# Side-chain swaps in a minibinder for a tail assembly chaperone-like protein

The target is the tail assembly chaperone E/41/14-like protein from Alphaproteobacteria.

Target sequence: MSDNITIKLGGQDVELVPSLKASQAIQKKFGGLTPAMQATSQLSADTAVAIIAAATETKGEAALAALHEKVFAAGLLPLTGPLVKYLVRLGHGGRDPDDIEDDAA

Starting binder: SEKERIAEQLVENAEDIMDALASMGTPYADELNEIVYEVFLNITKNYFPKKEDKDIVEDAKRKMEEILEAHKQ

The predicted pose of the binder on its target:
């Protein structure tokens, strides 16, 4: 149960926080966490931006455009590992993230 | 070489994620590990699409298969 995944964008550390909102955004965009992981394998900037935006609640045309530029500058290859790891954590082995459900008691 | 180093990084990324799945204790680890394997193999193939890089891709595939097998329950 490690801490949140961190990526470097524009020289800054950015945390990818598991959340219900992120899970819902990824469900809406990709149809689920598995399709999102498979989409990441295509080395698509749009995919990377969509996942990072979901994790950081980045909204608005200007903020998304800035995120796109940062993702381009970082390069897609170094982002793939952290992004897939984040998606795996969101799925939590087929269960909802812990921040939404309490213990199984 | 630079290409070999990049391919090794992709293999390590797959291993790191499979290690994380193992530490979570999920009953779906085997299924998710197979998805992670396919994802990183595809990333490797897309990054090294040329025929001249086929040996690099095949070596990375073999290493990821060994890691996948080592994580099976």

Each effect described here rests on how a computer model rates the interface, so structures and outcomes alike are predicted, not measured.

## Round 1: Asn46→His

Asn46, on the binder's second helix, forms a hydrogen bond to the backbone of target Ser41. With histidine here, is the binder predicted to become less sticky toward the target?

Yes, less sticky, so the starting design remains the template, the best design so far and the basis for the next swap. The variant has no reliably modelled pose. Perhaps the larger ring cannot reproduce the geometry of asparagine's hydrogen bond.

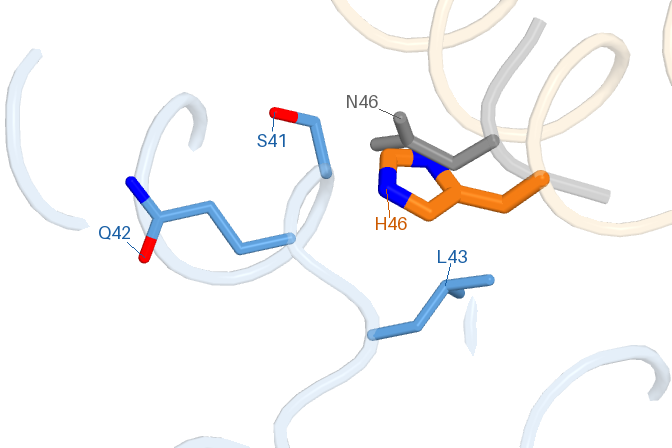
Asn46→His near target Ser41, Gln42 and Leu43, with the old side chain in gray, the new one in orange and target residues in blue. The close-ups each come from a single predicted structure, whose polar contacts are dashed; a bond that most other predictions lack is treated as absent in the text.

## Round 2: Val39→Tyr

Val39, also on the binder's second helix, rests against target Met37. What does tyrosine in its place do to the bound state?

The predicted bound state is greatly destabilised, and the template keeps valine. The binder's placement becomes uncertain, but a reasonable inference is that a large aromatic ring does not fit where compact valine sits.

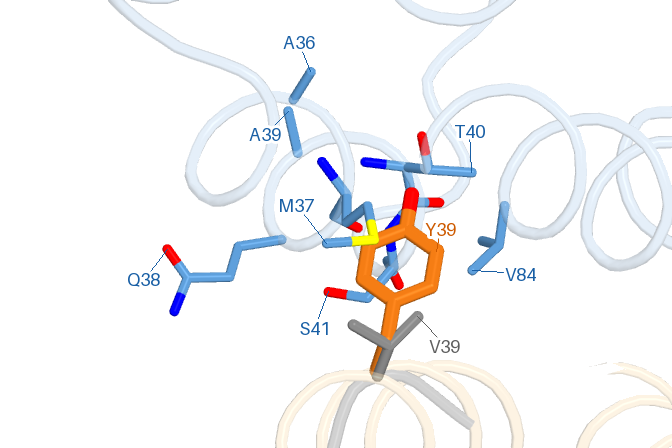
Val39→Tyr, laid onto the earlier design's pose, with target residues including Met37, Gln38, Ser41 and Val84.

## Round 3: Phe40→Met

The next binder residue, Phe40, lies against Gly81 and Val84 on a target helix. Does a swap to methionine affect binding?

It seems to: predicted binding weakens, and the swap is dropped. No dependable pose emerges. Glycine has no side chain and leaves a shallow patch on a helix, which a flat ring may cover better than a flexible chain.

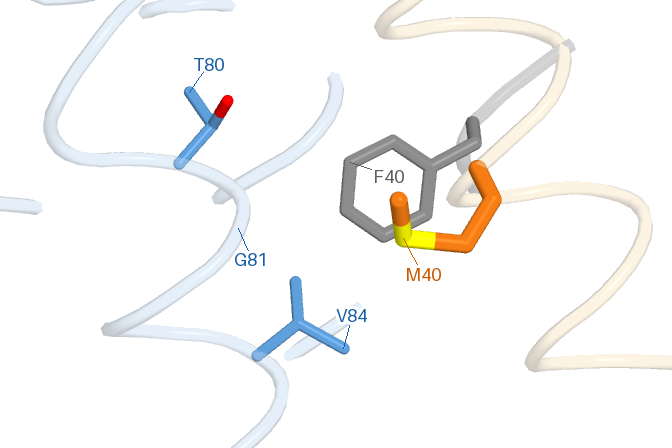
Phe40→Met beside target Thr80, Gly81 and Val84.

## Round 4: Val39→His

Histidine, a smaller ring than tyrosine, replaces the binder valine that touches target Met37. Does the binder lose stickiness?

Yes, it is predicted to be far less sticky, so valine stays. The model cannot place this variant with confidence. Histidine is both bulkier and more polar than valine, and either property could be unwelcome beside a greasy methionine.

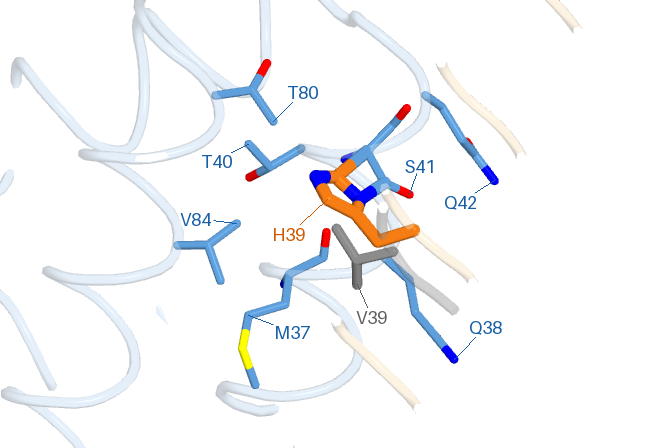
Val39→His among target residues including Met37, Ser41, Thr80 and Val84.

## Round 5: Phe40→Glu

This swap puts a negative charge where the binder's ring covers target Gly81 and Val84. How does the bound state respond?

It is destabilised in the prediction, and Phe40 is retained. The pose is too uncertain to read contacts from. Burying a charge is generally costly, but uncharged methionine also does worse here, so the shared cause may be loss of the ring.

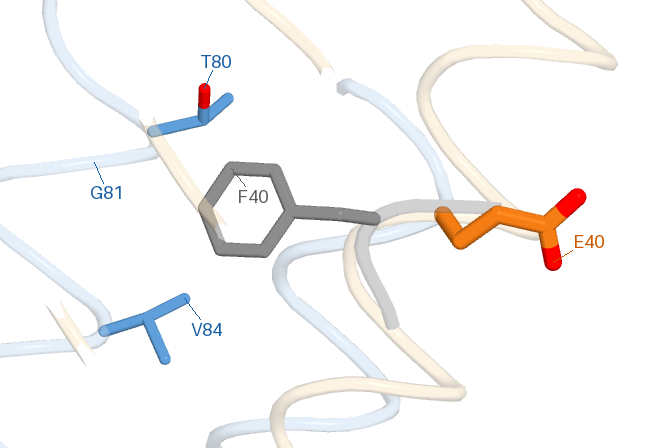
Phe40→Glu, laid onto the earlier design's pose, with target Thr80, Gly81 and Val84.

## Round 6: Asn42→Leu

Asn42, on the binder's second helix, only grazes target Ser41. Does leucine, similar in size but nonpolar, make a difference to binding?

It appears to: computed binding weakens sharply, and the template is unchanged. The variant has no trustworthy pose, and asparagine's faint contact does not explain so large a loss.

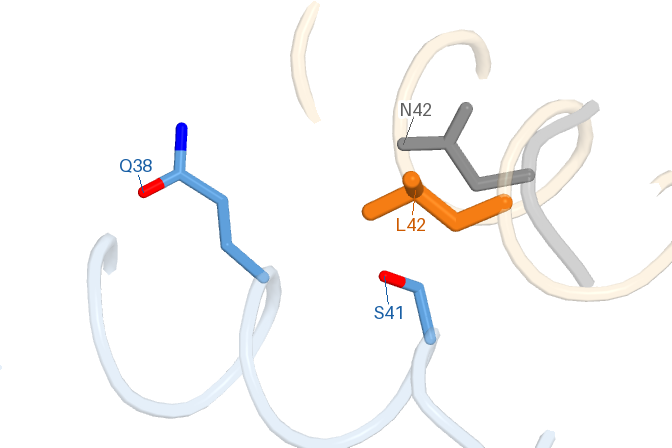
Asn42→Leu, laid onto the earlier design's pose, with target Gln38 and Ser41.

## Round 7: Ile35→Phe

Earlier on the same binder helix, Ile35 nestles against target Thr34 and Met37. Is a binder with phenylalanine here any less sticky?

Yes, the prediction makes it less sticky, so isoleucine stays. How this variant sits on the target is unclear. Both residues are hydrophobic, which suggests that the trouble lies in the ring's size or shape.

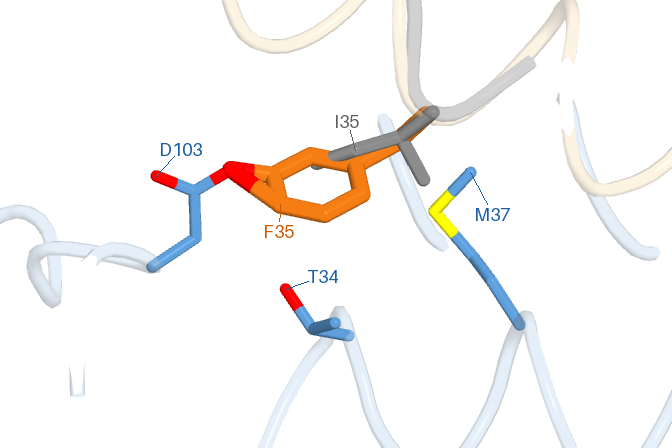
Ile35→Phe with target Thr34, Met37 and Asp103.

## Round 8: Asp16→Glu

On the binder's first helix, Asp16 forms a salt bridge with target Lys85. Glutamate carries the same charge one carbon farther out. What is its impact on the bound state?

The modelled bound state is about as stable as before, and the template keeps aspartate. Glu16 makes the same salt bridge, probably because the flexible lysine can accommodate either length.

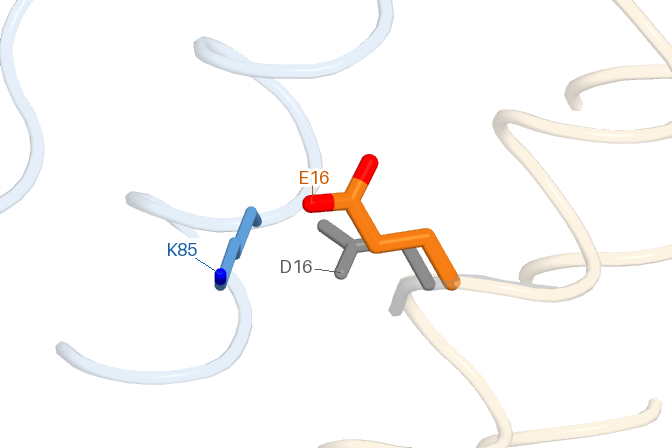
Asp16→Glu beside target Lys85.

## Round 9: Arg62→Lys

Arg62 sits on the binder's third helix and has no lasting contact with the target. Does changing it to lysine affect binding?

It doesn't appear to: predicted binding is about the same, and Arg62 stays. Lysine has no steady partner on the target either, and keeping the positive charge presumably leaves the binder's surface much as it was.

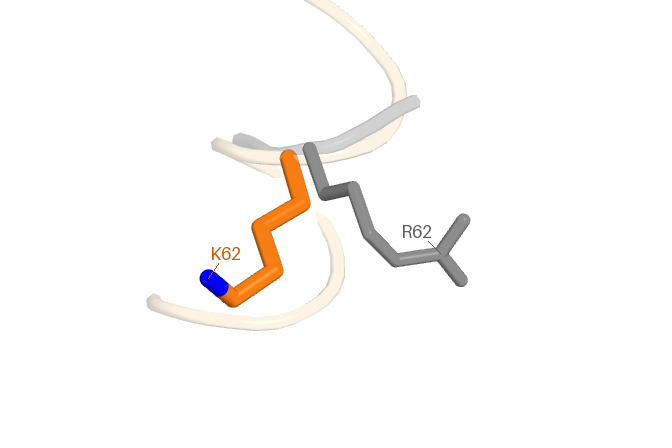
Arg62→Lys, with no target residue near enough to be drawn.

## Round 10: Val39→Met

Methionine offers a flexible, nonpolar chain where binder Val39 meets target Met37. Does stickiness fall with this swap?

Yes, predicted stickiness falls steeply, and valine is kept. No convincing pose is found. Tyrosine, histidine and methionine differ in chemistry but are all larger than valine, so limited room is the simplest inference for all three.

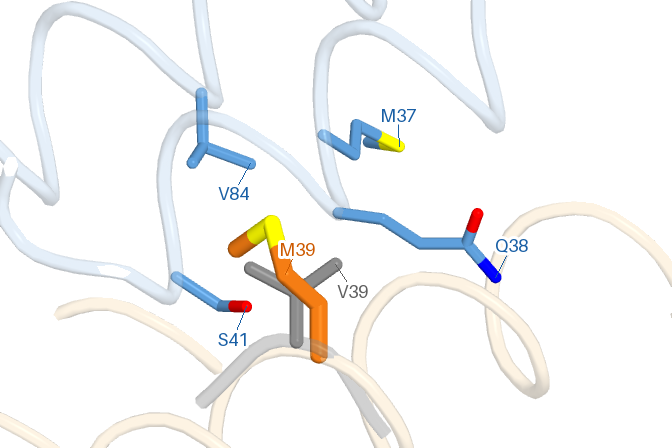
Val39→Met with target Met37, Gln38, Ser41 and Val84.

## Round 11: Ala20→Glu

Ala20, on the binder's first helix, just brushes target Lys85. How would you expect glutamate here to affect the bound state?

The predicted bound state is greatly stabilised, and this variant becomes the template. Glu20 lies along target Lys85 and Arg89 and forms a salt bridge with the arginine. These two positive residues are one helical turn apart, and the gain likely comes from giving them an opposite charge on a side chain long enough to reach them.

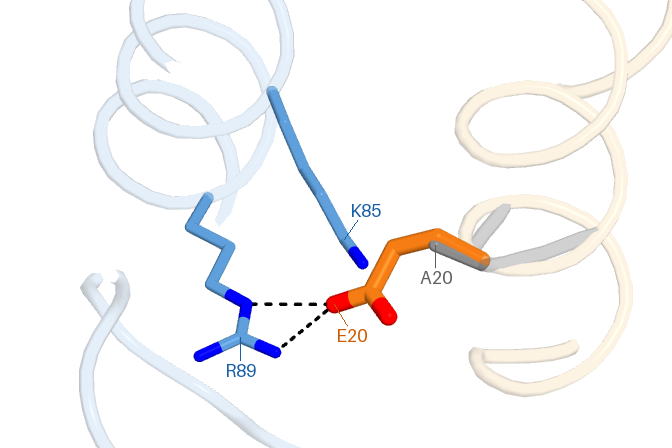
Ala20→Glu, with the old binder laid onto the new pose, beside target Lys85 and Arg89.

## Round 12: Asp16→Trp

With Glu20 in the template, binder Asp16 still pairs with target Lys85. Does replacing that aspartate with tryptophan alter binding?

It seems to: modelled binding is far weaker, so Asp16 stays. Tryptophan leans on target Pro82 and Lys85 but cannot form a salt bridge. Since glutamate is tolerated here in the earlier template, the position probably needs negative charge, although tryptophan's bulk may also count against it.

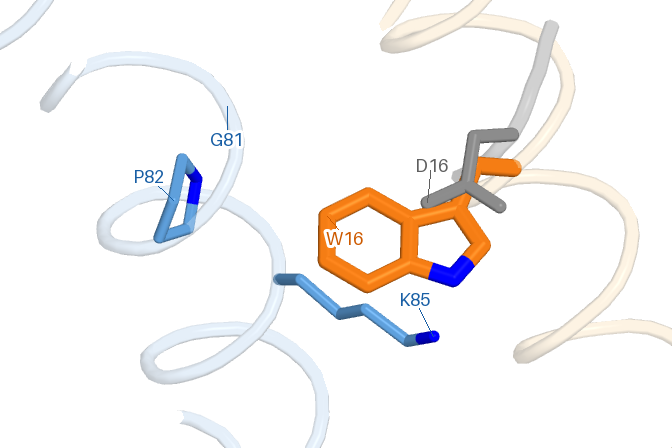
Asp16→Trp with target Gly81, Pro82 and Lys85.

## Round 13: Met24→Tyr

In the current template, Met24 on the binder's first helix touches target Val88, Arg89, His92 and Ile100. Does tyrosine here make the binder less sticky?

No, it is predicted to become stickier, and Tyr24 joins Glu20 in the template. Tyrosine rests against target His92, Pro97 and Ile100 and makes a hydrogen bond to the backbone of target Arg95. A broad ring with a polar tip may suit this partly polar patch better than methionine does.

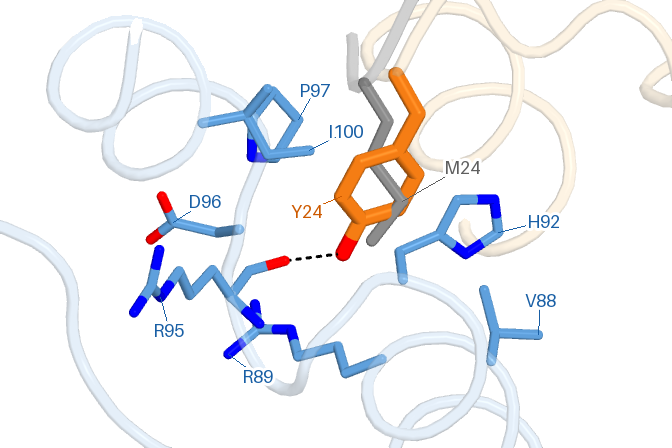
Met24→Tyr among target residues including His92, Arg95, Pro97 and Ile100.

## Round 14: Glu20→Trp

Binder Glu20 now forms salt bridges with both Lys85 and Arg89 of the target. What happens to the bound state when tryptophan takes its place?

The computed bound state is strongly destabilised, and Glu20 is retained. Tryptophan contacts target Val88, Arg89 and Pro97, and binder Thr26 gains a hydrogen bond to target His92. However, both salt bridges disappear, and binder Asn13 and Ser23 lose touch with target Gly81 and Pro97, respectively. With both small alanine and large tryptophan far behind glutamate, charge pairing looks like the deciding feature.

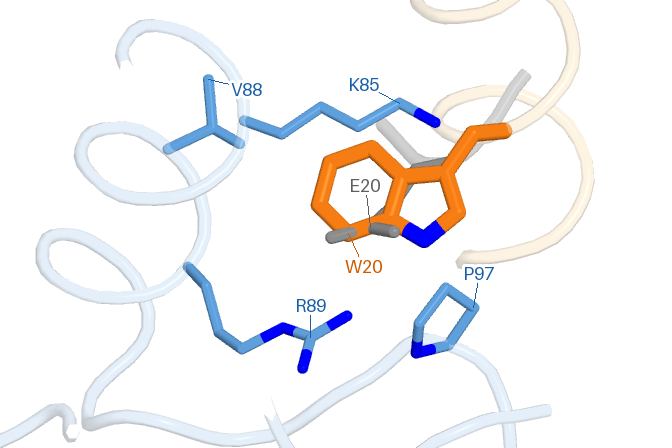
Glu20→Trp with target Lys85, Val88, Arg89 and Pro97.

## Round 15: Ile17→Met

Ile17, on the binder's first helix, sits against target Val84 and Lys85. Does unbranched methionine change how well the binder holds on?

Apparently so: predicted binding weakens, and the template keeps isoleucine. Methionine retains both contacts and also reaches target Val88. Elsewhere on the binder, Asp16 loses its salt bridge to target Lys85, Asn13 leaves target Gly81, and Glu20 no longer lies snugly against target Arg89. The longer chain may shift the helix enough to cost its neighbours more than it adds.

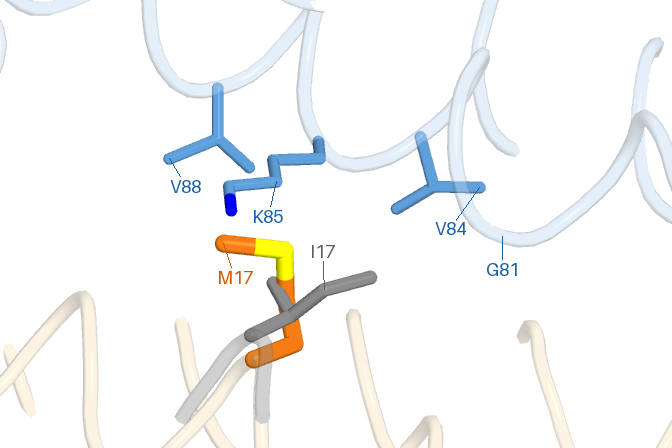
Ile17→Met with target Gly81, Val84, Lys85 and Val88.

## Round 16: Leu21→Ile

One turn farther along the binder's first helix, Leu21 presses on target Val88. Isoleucine has the same atoms but branches closer to the backbone. How does the bound state fare?

It is stabilised in the prediction, and Ile21 is carried forward with Glu20 and Tyr24. Isoleucine still meets target Val88, and binder Ile17 now reaches it too. Meanwhile, binder Ser23 and Tyr24 lose contact with target Pro97, and Tyr24 gives up its hydrogen bond to target Arg95. A closer fit around Val88 plausibly outweighs those losses, which suggests that the hydrogen bond is dispensable.

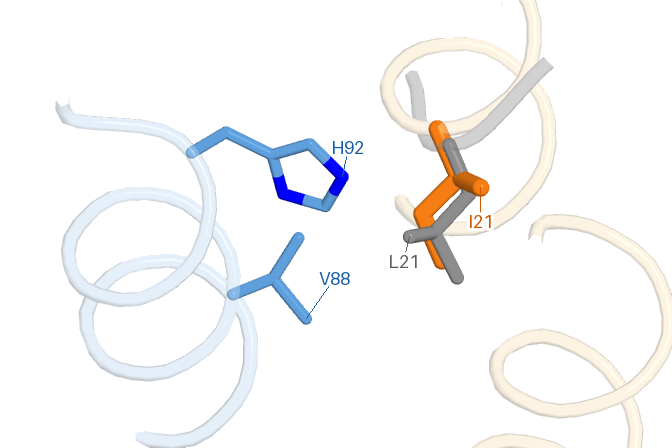
Leu21→Ile beside target Val88 and His92.

## Round 17: Ile21→Val

Binder Ile21 rests on target Val88, and valine keeps its branching with one carbon fewer. Is the binder less sticky after this swap?

No, it is predicted to be about equally sticky, and the template keeps Ile21. Valine only skims target Val88, and binder Ile17 loses its contact there. These thinner contacts do not explain the unchanged result, and they cast doubt on packing as the whole reason for isoleucine's advantage over leucine. Branching near the backbone, which valine shares, may matter more.

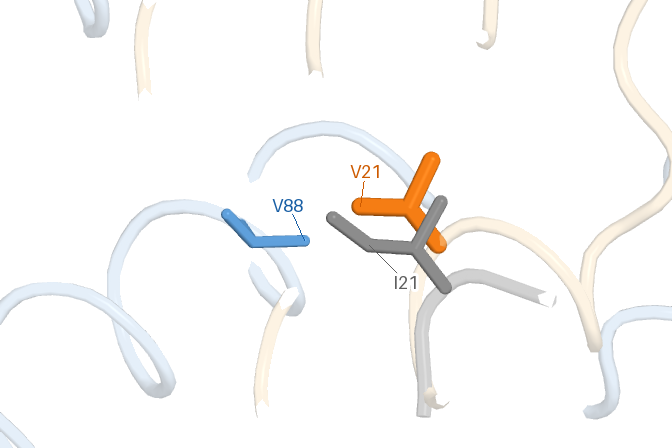
Ile21→Val beside target Val88.

## The best design: Ala20→Glu + Leu21→Ile + Met24→Tyr

The highest-ranked variant is the one from round 16, with three swaps on the first helix. Its interface is modelled with confidence, and it is predicted to bind far better than the starting design.

Final binder: SEKERIAEQLVENAEDIMDEIASYGTPYADELNEIVYEVFLNITKNYFPKKEDKDIVEDAKRKMEEILEAHKQ

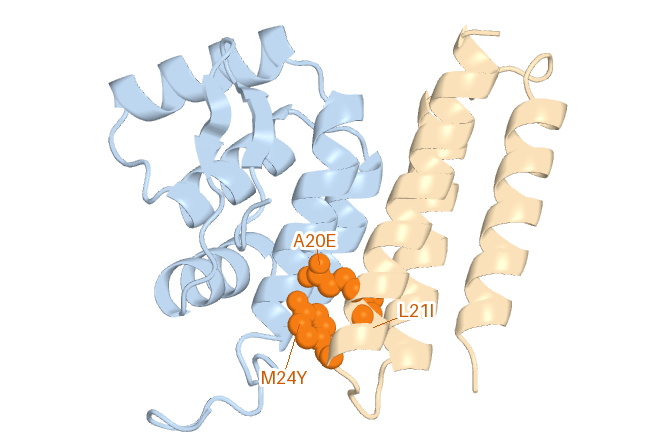
The whole final complex, with the target in pale blue, the binder in pale orange and the side chains of Glu20, Ile21 and Tyr24 as orange spheres.

## What this target wants from a binder

On the binder's first helix, the predictions favor negative charges facing target Lys85 and Arg89: glutamate at position 20, and aspartate or glutamate at 16. Beside them, they favor branched nonpolar residues against target Val84 and Val88, with isoleucine at 17 and isoleucine or valine at 21. Tyrosine is preferred to methionine at 24, next to target His92.

On the second helix, they favor keeping Ile35 and a compact Val39 against target Thr34 and Met37, the Phe40 ring over target Gly81 and Val84, and Asn46 at the backbone of target Ser41. Binder Asn42 is also preferred to leucine, for unclear reasons. Binder Leu10, Asn13, Ile43 and Tyr47 complete the modelled interface, but no swap tests them.

The predictions argue against enlarging binder position 39, putting phenylalanine at 35, removing the ring at 40, or trading either of the two acids for tryptophan. A side chain that reaches more of the target can still lower predicted binding when a salt bridge is lost along the way.